# Designing a minibinder for a phosphatidylethanolamine-binding protein

The target is a phosphatidylethanolamine-binding protein from Ruminococcus.

Target sequence: MDIKRPAALLCSAFMLYIGTACSQQADKQESISSAVSDTFSYVFDFSDFKEFELSSSDLHDGVWDTVITKTANGSNRSPQLSWAPVEGAGCYAIFMVDTTAGNWLHWKSVSEGETELPAGWAPENEYKGPYPPSGTHNYEVYVFAMKQAPERIKGGFDASNEKMYDFMKELDGDGGNIISYGHILGTYTHGD

Starting binder sequence: LAEELKKEADKLIKAYREAQKEKAAAGGGYSDELDEREIDLKGELHELKDRSNMAAQKLTDPAQEKEKQKLYKLRDMIKAELGPSIPQ

The predicted pose of the binder on its target:
Amino acid sequence: MDIKRPAALLCSAFMLYIGTACSQQADKQESISSAVSDTFSYVFDFSDFKEFELSSSDLHDGVWDTVITKTANGSNRSPQLSWAPVEGAGCYAIFMVDTTAGNWLHWKSVSEGETELPAGWAPENEYKGPYPPSGTHNYEVYVFAMKQAPERIKGGFDASNEKMYDFMKELDGDGGNIISYGHILGTYTHGD
Amino acid sequence: LAEELKKEADKLIKAYREAQKEKAAAGGGYSDELDEREIDLKGELHELKDRSNMAAQKLTDPAQEKEKQKLYKLRDMIKAELGPSIPQ
């Protein structure tokens, strides 16, 4: 645990307090580099948009099945996803982000009409399964129903994307391109 | 295709190195703006690495092997600029 960490990203990790009182001695407290990971999670707020139900047969009691992971017992295949078709959608953007580890982007894909994605639907260059180095991580799946695909969907695959929330908000274009979204929060623990 | 992506990569790498120098020159007195600029450029480089990799994978004609290898070399150059990371 770094006993001093000016520079980055935090307030008390315990709560619903998003952007709580920032500490002036630590600006935006630099990500604490320690033997344990940072206790903070990124929080994405899409409550201004309509939400549709998103489900997965690979999620049980809020925990992702090992088969979707890149761990030794996993198969590194994308989770099965289902949602109801969204009226007016020209396509769907699909993400999986580790919001407990710098918004690590595990999945970035576009479905051009499918709303039931079988297990392993994503190609290898668009999906990399959970592989937490320690502790329990949040692997959050978002599906955005969009009127049309933007020219480019930002986010570097299989890497930290601290601004991933902003990149997702940009899917809305000048406004109104996002029709609705679905969200799953699932966890996976090192050693499972 | 490789030449176009390389021109884009050269611009981004130059800007990224300049952003890193600006942060270092601030001597711990850096601003949120300098941090944001570096983060933005890092993200662009990650995405360009992906585009280079995907473009190479789509070239399956043996006659395109030279272009395919240029794209893989570009991917690897960008990856080296970004440095090592720990999978999550």

Every structure and binding effect here is a computed prediction, with no experimental measurement behind it.

## The binder's tail and second helix

Q: In the binder's tail, Gln88 nestles against target Ala101, Trp104 and Pro133, while its backbone hydrogen-bonds to Tyr131 and Tyr139. Would Gln88 to His hurt binding?

A: Yes, it's predicted to hurt, so the starting design remains the current lead. The mutant cannot be placed reliably, leaving its contacts unknown. A rigid ring may fit this niche less well.

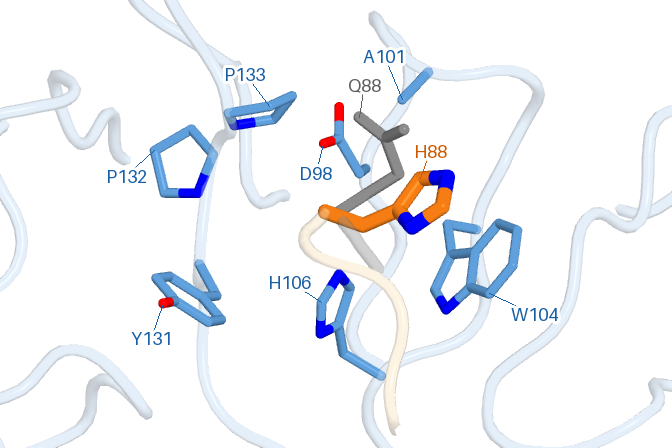
Gln88 to His, with the old side chain gray, the new one orange, and target residues including Trp104, Tyr131 and Pro133 blue. Throughout, dashed lines are the polar contacts of just the one model drawn; the text goes by what most predictions agree on, which may be fewer bonds.

Q: Glu47, in the binder's second helix, forms salt bridges with target Lys108 and Arg152. Does Glu47 to Ala leave binding intact?

A: No, it impairs predicted binding. The mutant's placement is uncertain, but alanine cannot form salt bridges, a likely cost.

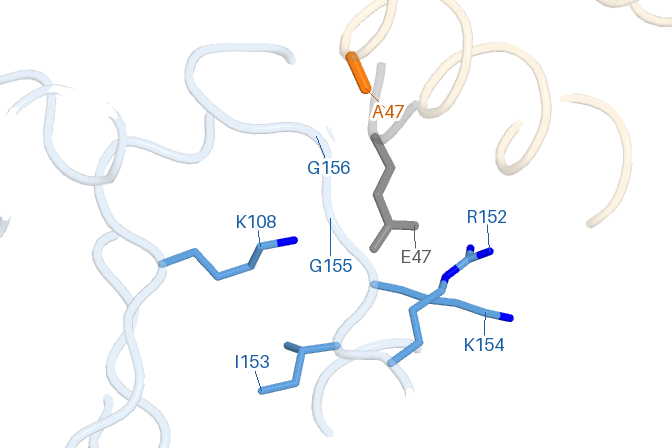
Glu47 to Ala, with target Lys108 and Arg152.

Q: Binder His46, on the same helix, rests against target Ala159. What does His46 to Phe do to the interaction?

A: It loosens the modelled interaction, and no clear binding arrangement emerges. Phenylalanine may be too bulky or too nonpolar here.

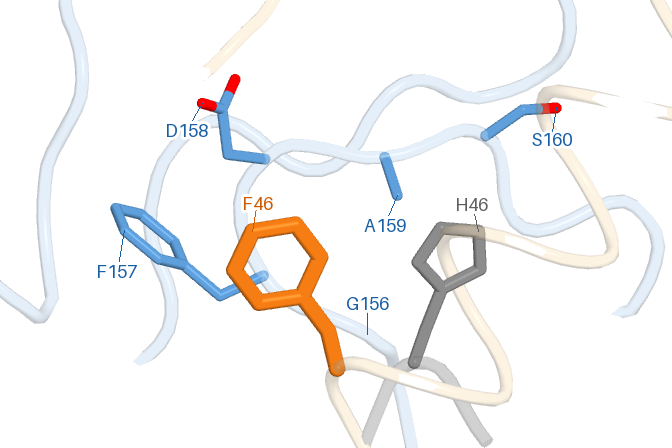
His46 to Phe, with target Gly156 through Ser160.

Q: Return to binder Glu47 and its target partners, Lys108 and Arg152. How should Glu47 to Gln rank against the current lead?

A: Below it in predicted binding, with contacts unresolved. Glutamine keeps roughly the same shape but is neutral, suggesting that the charge matters.

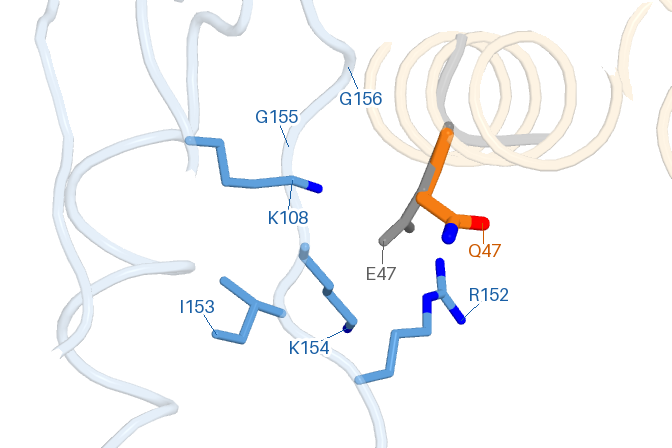
Glu47 to Gln, overlaid on the earlier design's pose, with target Lys108 and Arg152.

Q: Would Glu47 to Asp, a shorter acid facing those same target residues, hurt how the binder sticks?

A: Yes, it's predicted to hurt. No dependable structure shows why, but the Ala, Gln and Asp mutants together suggest that this position needs both charge and reach.

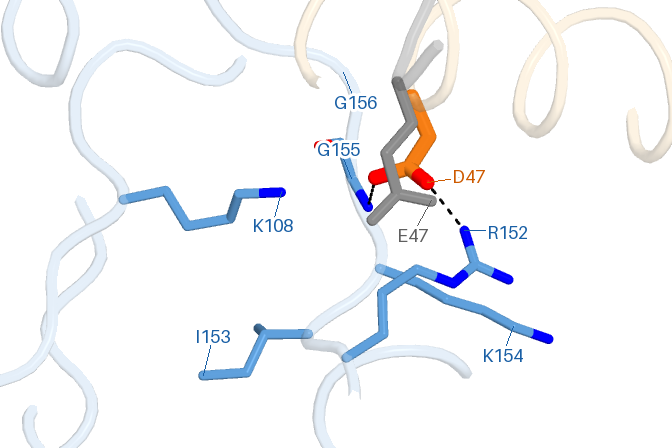
Glu47 to Asp, with target Lys108 and Arg152.

## Around target Pro133, Asn125 and Lys163

Q: Ile86, in the binder's tail, leans on target Pro133. Does Ile86 to Tyr leave binding intact?

A: No, computed binding suffers, and the new contacts are unclear. Aromatic rings often stack well on proline, but tyrosine may be the wrong shape for this spot.

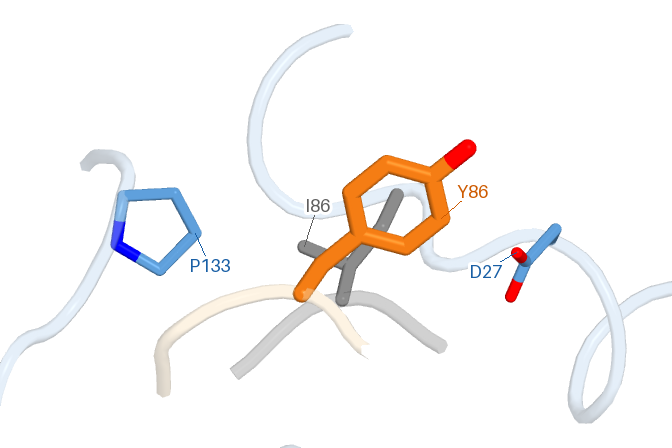
Ile86 to Tyr, with target Asp27 and Pro133.

Q: Gln57, in the binder's second helix, hydrogen-bonds to target Asn125. What does Gln57 to Arg do to the interaction?

A: It is predicted to loosen it. The geometry is unsettled, though a long, positive side chain may be poorly suited to meeting that asparagine.

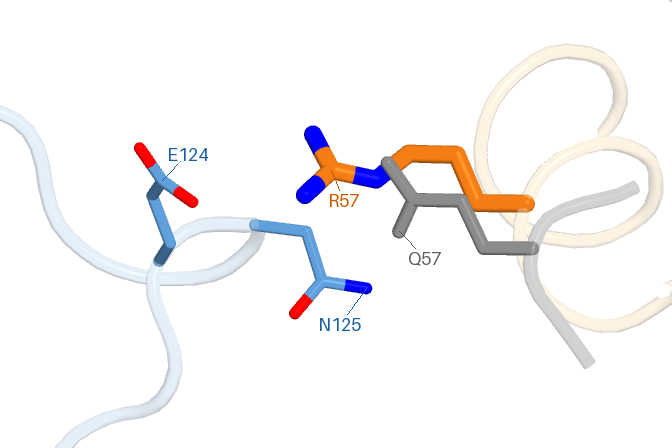
Gln57 to Arg, with target Glu124 and Asn125.

Q: Earlier in that helix, binder Glu36 lies against target Lys163. How should Glu36 to Phe rank against the current lead?

A: Below it, by prediction. Where the ring would sit is unknown, but removing an acid beside a lysine probably sacrifices electrostatic attraction.

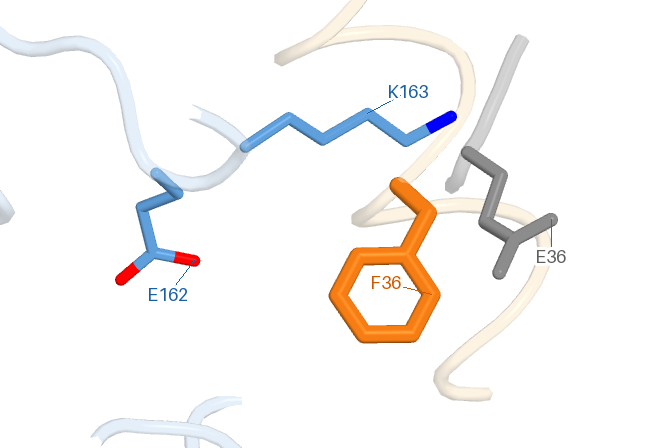
Glu36 to Phe, with target Glu162 and Lys163.

Q: Would Ile86 to Leu, at the binder's contact with target Pro133, hurt binding?

A: Yes, it's expected to hurt, and the mutant has no trustworthy placement. With tyrosine also disfavored, isoleucine's particular branching may matter more than hydrophobicity alone.

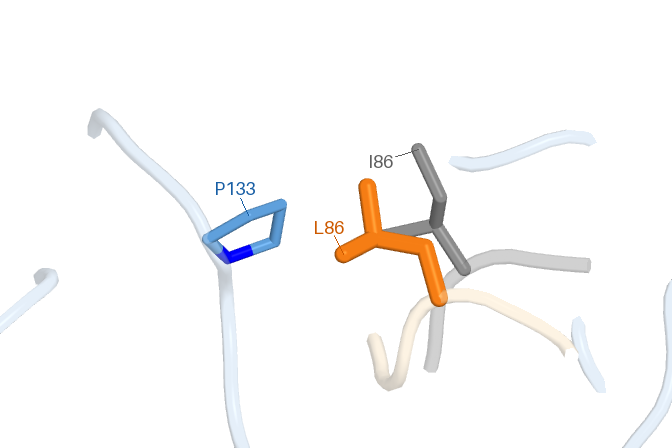
Ile86 to Leu, with target Pro133.

Q: Glu36 to Lys reverses the binder's charge where it touches target Lys163. Does that leave binding intact?

A: No, it impairs modelled binding. The contacts cannot be assigned, but the lost acid is again a plausible cause, perhaps with added repulsion between lysines.

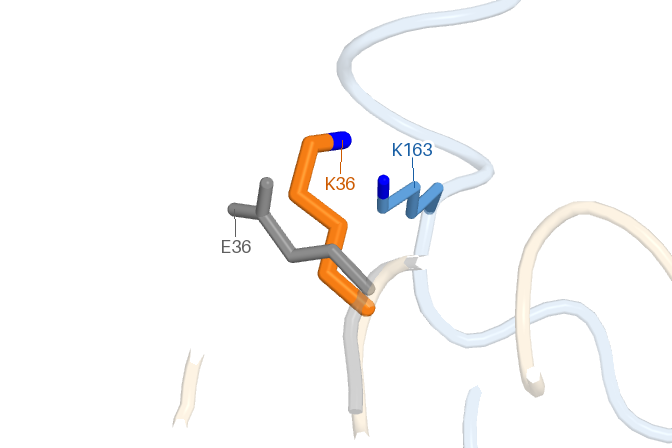
Glu36 to Lys, overlaid on the earlier design's pose, with target Lys163.

## Around target Phe157 and Trp104

Q: Asp50, in the binder's second helix, touches target Phe157 and hydrogen-bonds to its backbone. What does Asp50 to Trp do to the interaction?

A: It loosens the predicted interaction, leaving the complex ill-defined. Tryptophan probably forfeits the hydrogen bond and crowds a close approach to the target's backbone.

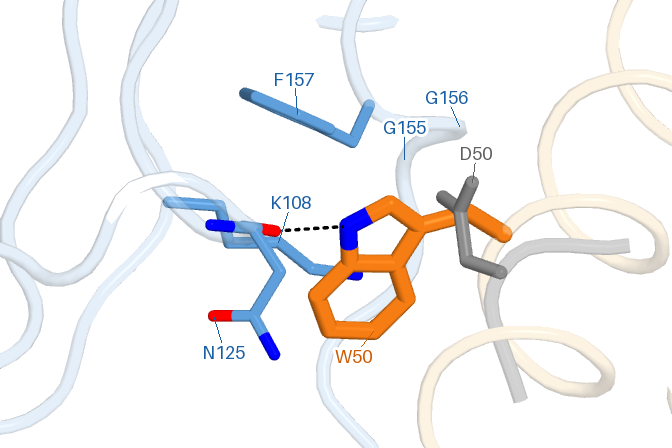
Asp50 to Trp, with target Asn125, Gly156 and Phe157.

Q: Ser85, in the binder's tail, sits against target Trp104. How should Ser85 to Asn rank against the current lead?

A: Below it in computed binding, so the starting design still leads. The new contacts are uncertain; there may be room for only a small residue beside the tryptophan.

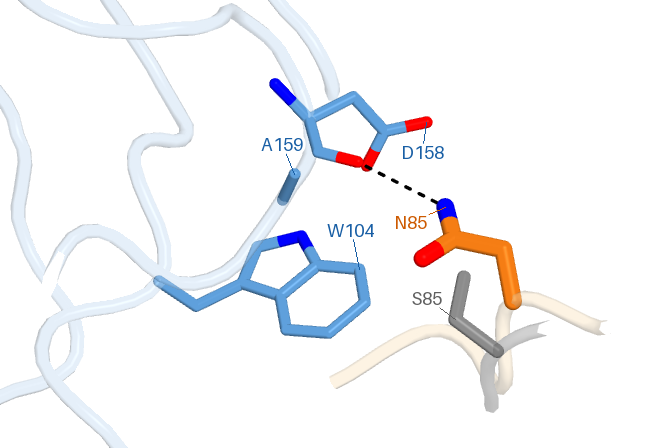
Ser85 to Asn, with target Trp104, Asp158 and Ala159.

## Along the second helix

Q: Binder Arg51 makes no lasting contact with the target. Would Arg51 to Ile hurt binding?

A: No, it's actually predicted to help, and this mutant becomes the current lead. Ile51 has no lasting contact either, but the binder shifts and its Glu47 now touches target Gly155. Removing a positive charge may ease the approach to a basic patch, though direct contacts don't explain the gain.

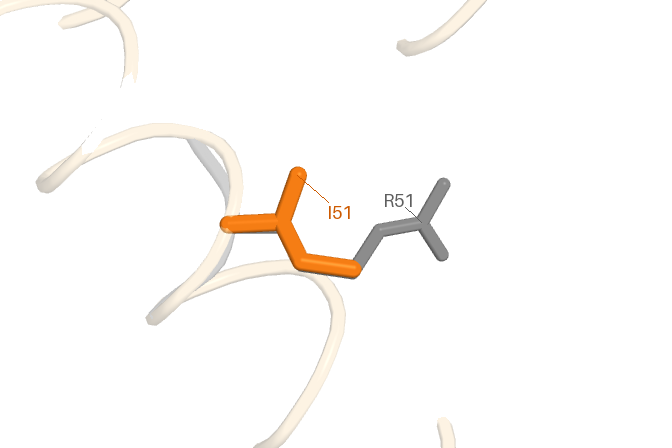
Arg51 to Ile, with the old binder overlaid on the new pose and no target residue close enough to draw.

Q: In the current lead, binder Lys42 hydrogen-bonds to target Ser160 and forms a salt bridge with Glu162. Does Lys42 to Arg leave binding intact?

A: No, it severely impairs predicted binding, and no reliable arrangement emerges. The charge is unchanged, so arginine's broader tip may be the problem.

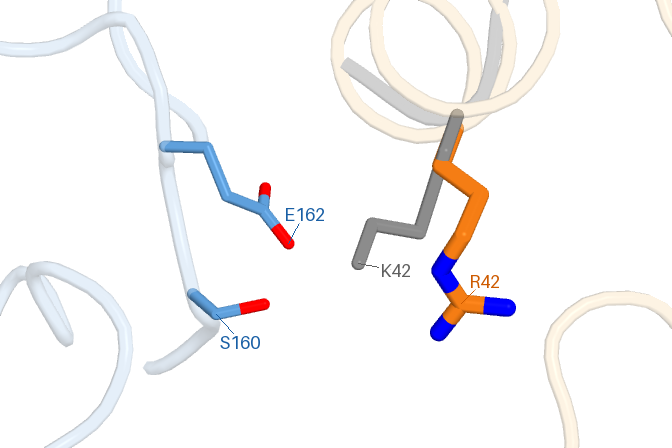
Lys42 to Arg, overlaid on the earlier design's pose, with target Ser160 and Glu162.

Q: Binder Glu36 now forms a salt bridge with target Lys163. What does Glu36 to Arg do to the interaction?

A: It greatly loosens the modelled interaction, with contacts unresolved. Like phenylalanine and lysine, arginine removes the negative charge that target Lys163 appears to favor.

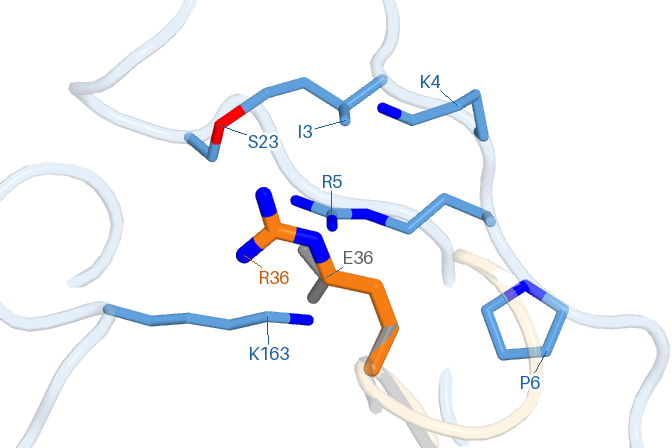
Glu36 to Arg, overlaid on the earlier design's pose, with target Lys4, Arg5 and Lys163.

Q: Binder Gln57 still hydrogen-bonds to target Asn125. How should Gln57 to Asp rank against the current lead?

A: Above it in predicted binding, so the substitution is kept alongside Ile51. Asp57 preserves the hydrogen bond, while the binder shifts and its Glu47 loses touch with target Gly155. Given arginine's result, a short, negative acceptor may suit target Asn125 better.

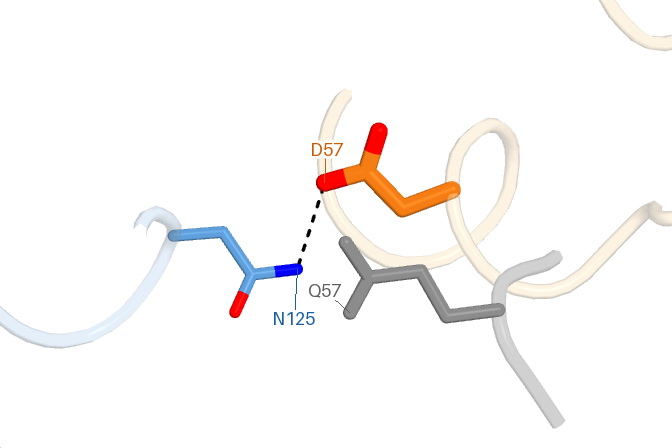
Gln57 to Asp, with target Asn125.

Q: Binder Gly43 has no consistent target contact. Would Gly43 to Thr hurt binding?

A: No, it's expected to help, and the substitution joins the current lead. Thr43 meets target Phe167, the binder shifts, and its Glu47 regains contact with target Gly155. Threonine plausibly fills space that glycine leaves empty.

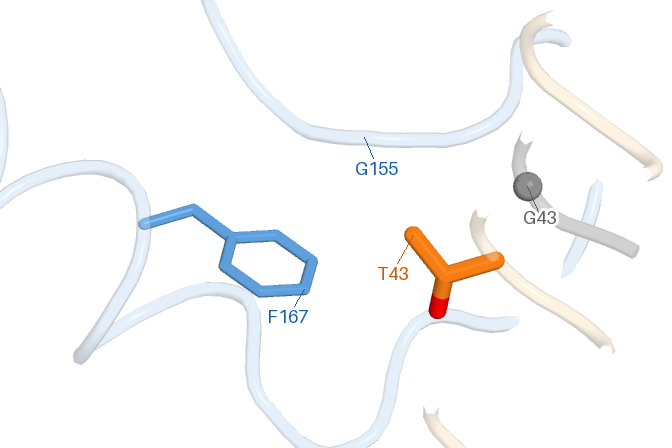
Gly43 to Thr, with target Gly155 and Phe167.

## The whole interface

The best design combines Arg51 to Ile, Gln57 to Asp and Gly43 to Thr. Its predicted binding ranks far above the start, and its interface is modelled with confidence.

Final binder sequence: LAEELKKEADKLIKAYREAQKEKAAAGGGYSDELDEREIDLKTELHELKDISNMAADKLTDPAQEKEKQKLYKLRDMIKAELGPSIPQ

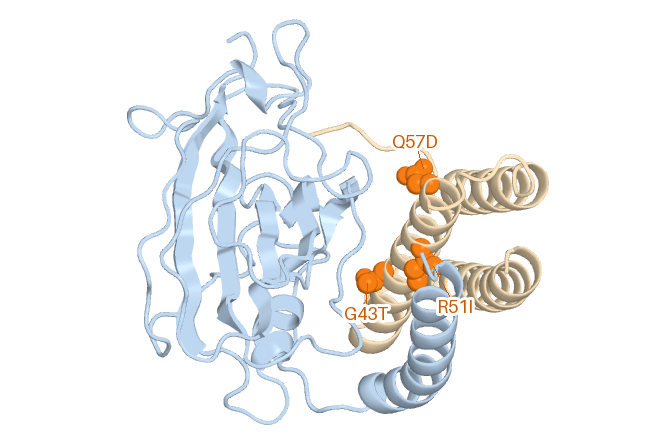
The final complex, with the target pale blue, the binder pale orange, and side chains that differ from the start as orange spheres.

The predictions favor an acidic helix facing the target's basic residues. Binder Glu36 and Asp40 pair with target Lys163, and binder Glu44 and Glu47 with target Arg152. Position 47 appears to need glutamate's full length. Short acids suit the hydrogen-bonding sites: binder Asp50 at the backbone of target Phe157, and binder Asp57 at target Asn125.

Modestly sized side chains supply the packing. Binder Thr43 meets target Phe167, His46 meets target Gly156 and Ala159, and Ile51 reaches target Leu10 in this final model. In the binder's tail, the predictions favor keeping small Ser85, branched Ile86 and flexible Gln88 around target Trp104, Tyr131 and Pro133.

They disfavor removing the acids at binder positions 36 and 47, placing arginine at 42, 51 or 57, and the aromatic replacements tried at 36, 46, 50, 86 and 88. Even substitutions as conservative as Glu47 to Asp or Ile86 to Leu are predicted to weaken binding.